# Reading an antibody interface on a Pseudomonas CDI immunity protein

Let us begin with the surface that the antibody covered. On the target, a CDI immunity protein domain-containing protein from Pseudomonas, helices presented a group of aromatic side chains, while neighbouring strands and loops mixed leucines with acidic residues.

The target sequence was: MKWGKLPGDDRDLLFWVLWFAIQCYSDVSLEKLLKRFFTHGSGLLGDPGWEFEFLRNEVGYESYDFSADVDFSGIEPAHMNYSAEIVREALKDSLLALADKEPTKADEVAGLIIKYGL

The starting antibody Fv was: VH: QVQLQQSGPRLVRPSQTLSLTCAISGDSVTNKDYSWSWIRQSPSRGLEWLGRTLYMGRWYDDYAVSVKSRITVNPDTSRNQFTLQLNSVTPEDTALYYCARRVMGYDINDHYLDYWGQGTLVTVSS VL: QSALTQPASVSGSPGQSITISCTGTSSNIGGFNGVSWYQQHPDKAPKVLLYEVSKRASGVSSRFSGSKSGNTASLTISGLQAEDQADYHCSSVTRKVTIVFGGGTKLTVL

In silico complex, binder last:
């Protein structure tokens, strides 16, 4: 499984968080989750011990702060800022992998990819 | 229908280990949508969340700072149950102990305790 | 001492509305919407009424409502009934994904 194995580079923290947020998805809707990724100043504190925040600086540059508790993740650094391009590419990849794993979610994933321009 | 059935001794002596069991029916201890918690209640402290175990590809645990050095919550997948072990007890650990299921989701703001066991009053006394 | 502050007791007459407060800090109620309320009758386990500040659990009467302002969450019970006589507990999530509780409020229905 591609999404059970960290890339082994500075994206490890991003992929670890998306594993829980997307791949370990519970009964909460994917659209509710994606709104947090695309709403300026929004974010999530998630289980186990991870968080992200969507940021926009004074000139409109978009980025994301990601963090995870080292006691859960084993990943250092425990905090990284990623460009929106990197995060959104990984987010799309994660959603498509979820649709492959859970075919009943395929229509929902396809609709969300279109809706959010992924 | 989910039910949590508790068992374990009602009297424990100081310095010993308090051990309680919570058997689950109508759900699985490995269900990634939930985590499995212990809470206690006393007149002086009210309700106090102690810790939990959860399965998301591997087992994770999470404990309140006040008991972290003494507590273990262990899943048992073969019996579909989870246990509380609290070491080195004192009379201040006398309380009504509950197990409970914690509703999970990616967003921790959605979490709450939806099913509770019947409670076990544990007295720590000489 | 509990992490969240509730009044020790409140009372009301049948048909009235009452409100129970739950005050924390920016590290719990003020910073997160993971606020829940539990009802506990004598000799019974707690039962969830509300989660995420104001969402009612399945089967919970619309007479129970919740709100939050700053560091204070509130449970309001309208149309008070005799069976509402119970203890009420608030809880909040924390940044460390733990749960903290209030000290509990005993509601007496006259």
């Amino acid at each position: 499984m591609k999404w059970g194995k960290l890339p082994g580079d500075d994206r490890d923290l991003l992929f670890w968080v998306l594993w829980f947020a997307i791949q370990c998805y519970s009964d909460v809707s994917l659209e509710k989750l994606l709104k947090r990724f695309f709403t300026h100043g929004s974010g999530l504190l998630g289980d186990p011990g991870w968080e992200f925040e969507f940021l926009r600086n004074e000139v409109g540059y978009e980025s994301y702060d990601f963090s995870a508790d080292v006691d859960f993740s084993g990943i250092e650094p425990a905090h990284m800022n990623y460009s929106a391009e990197i995060v959104r590419e990984a987010l799309k990849d994660s959603l498509l992998a979820l649709a492959d794993k859970e075919p009943t979610k395929a229509d929902e994933v396809a609709g969300l990819i279109i809706k959010y321009g992924l | 229908q989910v039910q949590l059935q508790q068992s374990g001794p009602r009297l424990v002596r100081p310095s010993q280990t308090l051990s309680l069991t919570c058997a689950i029916s109508g759900d699985s201890v490995t269900n990634k949508d939930y985590s499995w918690s212990w809470i206690r209640q006393s007149p002086s402290r009210g309700l106090e969340w102690l810790g939990r175990t959860l399965y998301m590809g591997r087992w994770y645990d999470d404990y309140a700072v006040s008991v972290k050095s003494r507590i273990t919550v262990n899943p048992d997948t073969s019996r579909n149950q989870f246990t509380l072990q609290l070491n080195s007890v004192t009379p201040e650990d006398t309380a009504l102990y509950y197990c409970a299921r914690r509703v999970m989701g990616y967003d921790i703001n959605d979490h709450y305790l939806d099913y509770w066991g019947q409670g076990t009053l544990v007295t720590v006394s000489s | 001492q509990s992490a969240l502050t509730q009044p020790a007791s409140v009372s009301g007459s049948p048909g009235q509305s009452i409100t129970i407060s739950c005050t924390g800090t920016s590290s719990n109620i003020g910073g997160f919407n993971g606020v829940s309320w539990y009802q506990q009758h004598p000799d019974k386990a707690p039962k969830v009424l509300l989660y995420e500040v104001s969402k009612r659990a399945s089967g919970v009467s619309s007479r129970f409502s919740g709100s939050k302002s700053g560091n204070t969450a509130s449970l309001t019970i309208s149309g008070l009934q005799a069976e509402d006589q119970a203890d009420y507990h608030c809880s909040s999530v924390t940044r460390k994904v733990t749960i903290v509780f209030g000290g509990g409020t005993k509601l007496t229905v006259l």

All structures and outcomes here came from computational prediction, and none was tested at the bench. I use H: and L: for the binder's heavy and light chains, and residues without a prefix belong to the target. Numbering runs sequentially along each chain. Each design was built on, and compared with, the best one so far, which I call the reference.

## 1. Y to Q at position H:60

This CDR-H2 substitution was predicted to destabilize the complex. The tyrosine had rested against F20 and F72, two aromatic residues in the target's helices. The glutamine design could not be placed reliably, so I can only infer that a flexible polar amide was a poor replacement for a ring. The starting design remained the reference.

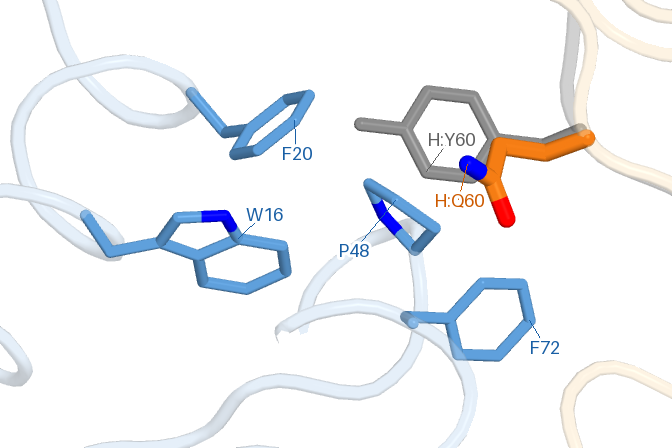
Y to Q at position H:60 is overlaid on the earlier pose near W16, F20, P48 and F72, with the old side chain gray, the new one orange and target residues blue. Only one of the repeated predictions is pictured each time, with dashes for its possible hydrogen bonds; the discussion ignores those that don't recur across predictions.

## 2. M to I at position H:104 and H to I at position H:111

With these CDR-H3 substitutions applied, predicted binding was enhanced. Both positions still lay against D47, and H:I104 also reached Y25. Nearby, H:R102 gained a salt bridge with D47, H:G105 gained a backbone hydrogen bond with it, and L:K55 no longer sat close to the like-charged K32.

The branched isoleucines may have settled the loop around D47, though neither can be credited alone. Both were carried forward.

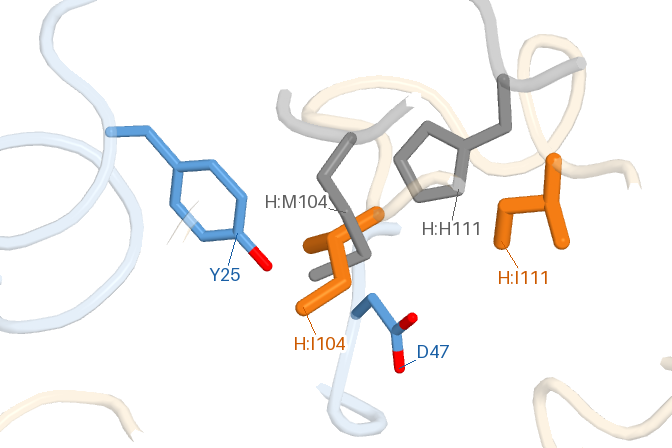
M to I at position H:104 and H to I at position H:111 are shown with Y25 and D47.

## 3. V to N at position L:97

Set against the reference, this CDR-L3 design roughly matched it in the predictions. Valine had leaned on L45 and D47, whereas asparagine only grazed the stretch from G46 to G49. Elsewhere, H:M56 picked up P48, while H:Y60 lost F20 and H:D62 lost F72. These shifts apparently mattered little on balance, and the reference kept its valine.

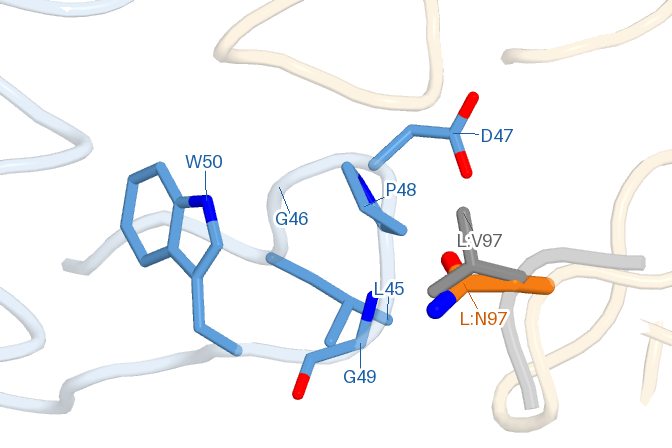
V to N at position L:97 is shown beside target residues L45 through W50.

## 4. Y to W at position H:60

Under this substitution, computed affinity went down. Tryptophan kept the tyrosine's contact with F20 and added W16, while H:K32 traded its contact with C24 for a salt bridge with D27. The contacts alone did not explain the decline, although the larger ring may have fitted less comfortably. Tyrosine stayed.

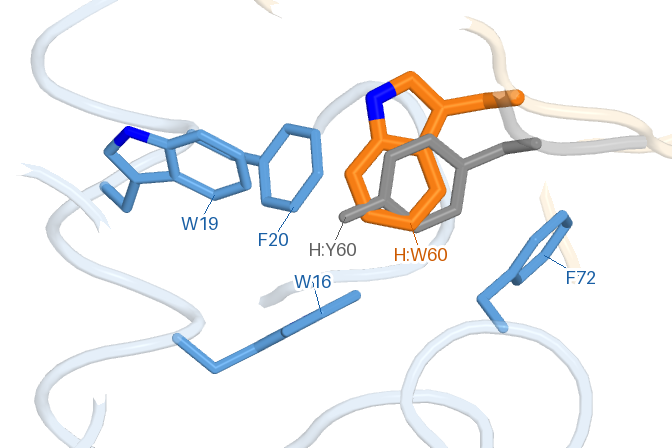
Y to W at position H:60 is shown among W16, W19, F20 and F72.

## 5. R to N at position L:95

Here, what we got was a large decline in predicted binding. The CDR-L3 arginine had formed a salt bridge with E51, on a target strand. Asparagine is shorter and uncharged, so losing that pairing was a plausible cause, but the new complex was too uncertain to inspect. The substitution was dropped.

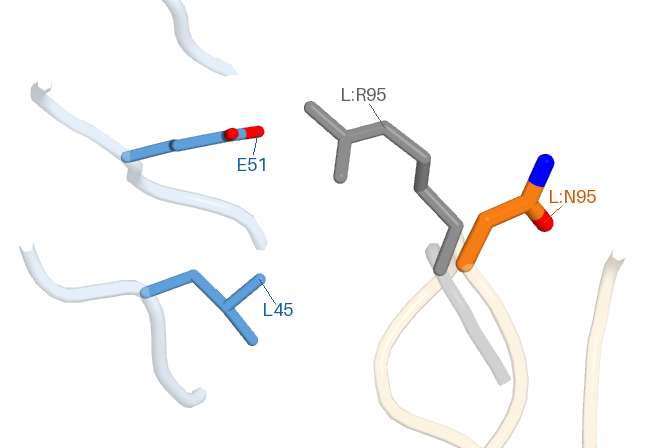
R to N at position L:95 is shown with L45 and E51.

## 6. L to F at position H:54

Introducing phenylalanine into CDR-H2 raised the modelled affinity. Leucine had only brushed P48, but the ring settled against both P48 and F72. Flat aromatic faces pack well with proline and with other rings, so it probably filled space that leucine had left open. This design became the reference.

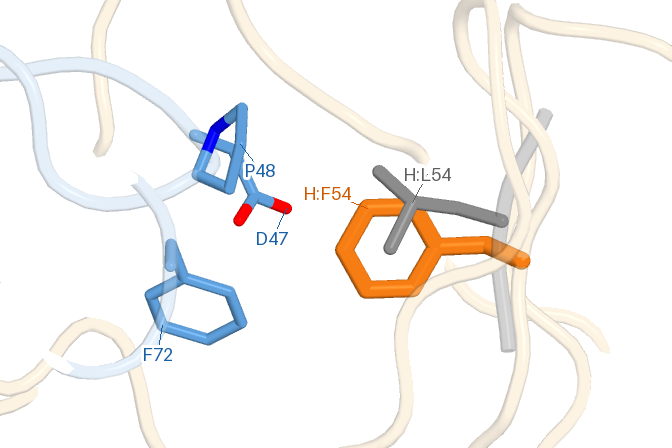
L to F at position H:54 is shown with D47, P48 and F72.

## 7. R to Y at position H:102 and G to P at position H:105

This pair was predicted to destabilize the complex severely. In the reference, H:R102 had paired with D47, and the backbone of H:G105 had hydrogen-bonded to Y25. No trustworthy arrangement emerged afterwards. Tyrosine removed a positive charge, while proline removed a backbone NH and restricted the loop, so either could have been responsible. Neither was kept.

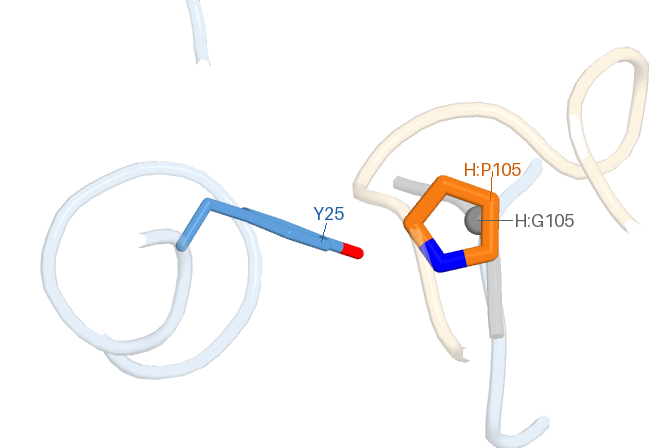
G to P at position H:105 is shown beside Y25.

## 8. R to S at position H:52 and M to D at position H:56

With these CDR-H2 substitutions, expected binding was greatly reduced. H:R52 had supplied another salt bridge to D47, and H:M56 had nestled among F20, C24 and Y25. The new binding geometry was unresolved. Serine could not supply the charge, and aspartate would be costly to bury in a mostly nonpolar patch, but their effects could not be separated. The reference stood.

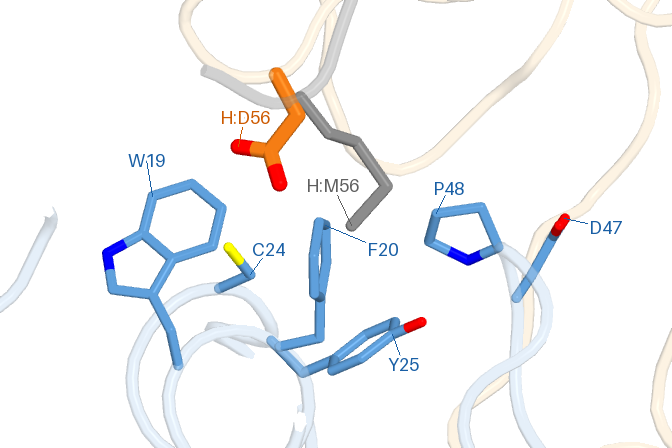
M to D at position H:56 is overlaid on the earlier pose near F20, C24, Y25 and P48.

## 9. K to R at position H:32 and R to F at position L:95

In the predictions, this design fell far short of the reference. H:K32, in CDR-H1, had hydrogen-bonded to S26 and the backbone of C24, while L:R95 had touched L45 and paired with E51. The design gave no dependable model of its own contacts. Losing the charge at L:95 echoed design 5, although the bulkier arginine at H:32 may also have contributed. Both substitutions were discarded.

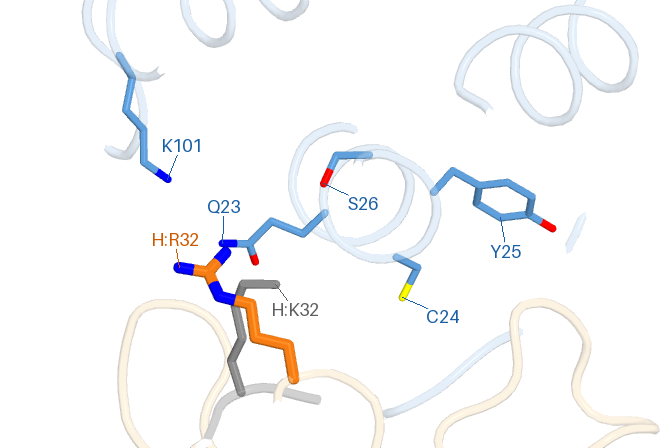
K to R at position H:32 is shown with Q23, C24, Y25 and S26.

## 10. R to W at position H:58 and Y to W at position H:60

With two new tryptophans, computed affinity fell. Position H:58 gave up a hydrogen bond to the backbone of F72 and lay against W19 instead. H:W60 kept F20 and F72 and added W16, while H:K32 exchanged its bond to S26 for a salt bridge with D27. The extra aromatic contact apparently did not repay the lost hydrogen bonds or the added bulk, and the reference was unchanged.

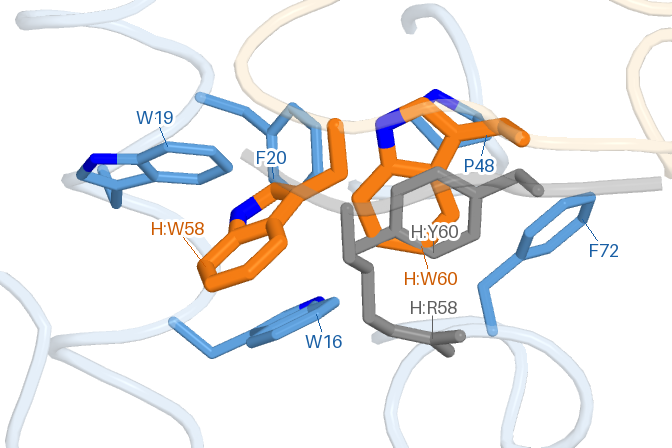
R to W at position H:58 and Y to W at position H:60 are shown with W16, W19, F20 and F72.

## 11. I to Y at position H:108 and K to Y at position L:96

These two tyrosines gave us a decline in modelled binding. Position H:108 still touched L45 and G46, but its backbone hydrogen bond with L45 passed to H:D107. L:Y96 lay against G49 and D69, without the lysine's salt bridges to D69 and D71. L:F32 also lost L45, and H:K32 lost S26. Either the missing charge or a disturbed fit along the strand could have mattered, and neither substitution was retained.

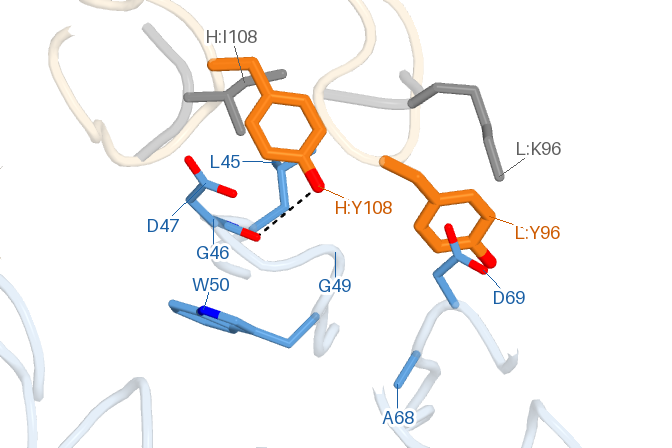
I to Y at position H:108 and K to Y at position L:96 are shown with L45, G46, G49 and D69.

## 12. G to S at position H:105 and V to N at position L:97

Introducing this pair raised the predicted affinity. Where the glycine backbone had bonded to Y25, the serine backbone bonded to that of D47. L:N97 touched D47, as valine had. H:Y106 gained a contact with K32 and a hydrogen bond to the backbone of S29, and H:D107 switched its salt bridge from R36 to K32. The close approach of H:D33 to the like-charged D27 disappeared, as did the bridge from L:K96 to D69.

Asparagine alone had made little difference in design 3, which hinted that serine helped to reposition CDR-H3. That was an earlier reference, however, and serine was never tried alone. Both were carried forward.

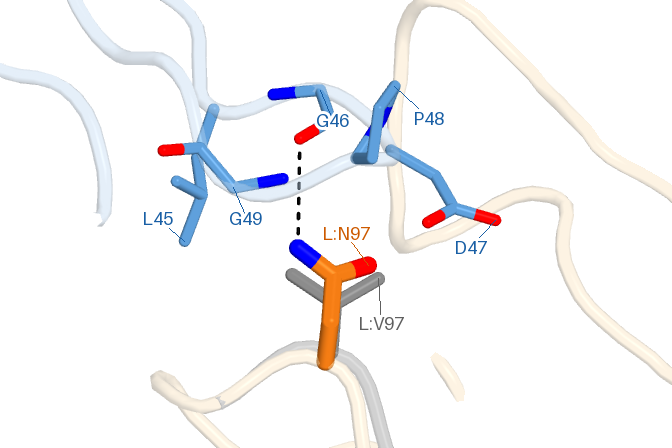
V to N at position L:97 is shown beside target residues L45 through G49.

## 13. M to K at position H:56

This substitution strongly destabilized the modelled complex. Methionine had contacted F20, C24 and Y25. Lysine kept both aromatic neighbours and hydrogen-bonded to the backbone of C24, but H:K32 lost its own bond there. A likely cost was placing a charge in nonpolar surroundings, which would also fit the aspartate in design 8. Methionine stayed.

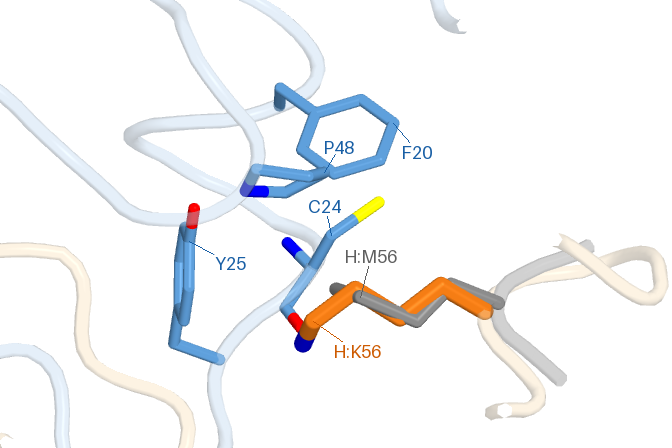
M to K at position H:56 is shown with F20, C24, Y25 and P48.

## 14. S to R at position H:105

With arginine in place, predicted binding was sharply reduced. It formed a salt bridge with D27, but the serine's backbone bond to D47 vanished. Next door, H:Y106 lost S29, K32 and W50. Accommodating the long side chain probably pulled the loop out of position, and the reference kept its serine.

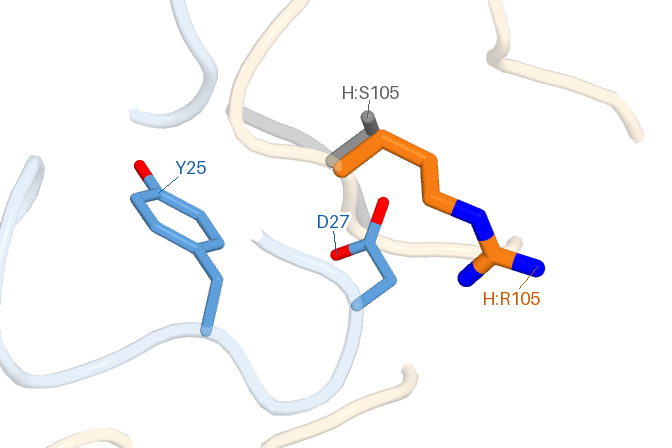
S to R at position H:105 is shown with Y25 and D27.

## The resulting design and the target's preferences

Design 12 was the best overall, with a confidently modelled interface and far better predicted binding than the start. It carried H:F54, H:I104, H:S105, H:I111 and L:N97.

Its sequence was: VH: QVQLQQSGPRLVRPSQTLSLTCAISGDSVTNKDYSWSWIRQSPSRGLEWLGRTFYMGRWYDDYAVSVKSRITVNPDTSRNQFTLQLNSVTPEDTALYYCARRVISYDINDIYLDYWGQGTLVTVSS VL: QSALTQPASVSGSPGQSITISCTGTSSNIGGFNGVSWYQQHPDKAPKVLLYEVSKRASGVSSRFSGSKSGNTASLTISGLQAEDQADYHCSSVTRKNTIVFGGGTKLTVL

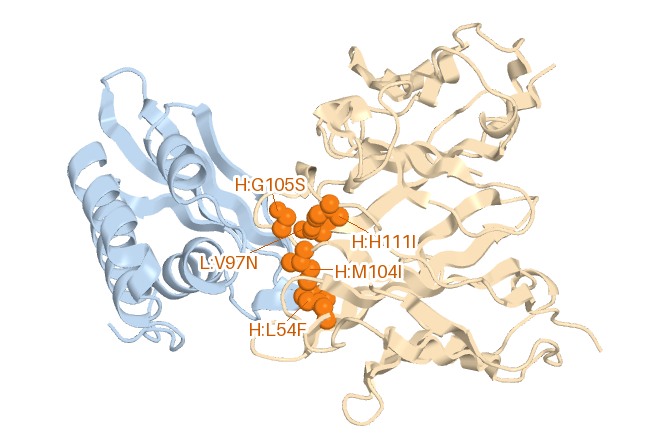
The whole final complex is shown with the target pale blue, the binder pale orange and the side chains that differ from the start as orange spheres.

So what did this target want? The predictions favored positive partners for its acidic residues: H:R52 and H:R102 at D47, and L:R95 at E51, the only one of these tested alone. They favored a CDR-H3 with isoleucines at H:104, H:108 and H:111 and a small serine at H:105. That loop made backbone bonds to L45 and D47, with H:Y106 resting against Y25, L44 and W50. On the aromatic patch, they favored phenylalanine at H:54, uncharged methionine at H:56 and tyrosine at H:60.

They argued against a charge at H:56, glutamine or tryptophan at H:60, and arginine or possibly proline at H:105. Designs that traded established salt bridges or backbone bonds for larger aromatic side chains were consistently predicted to bind less well.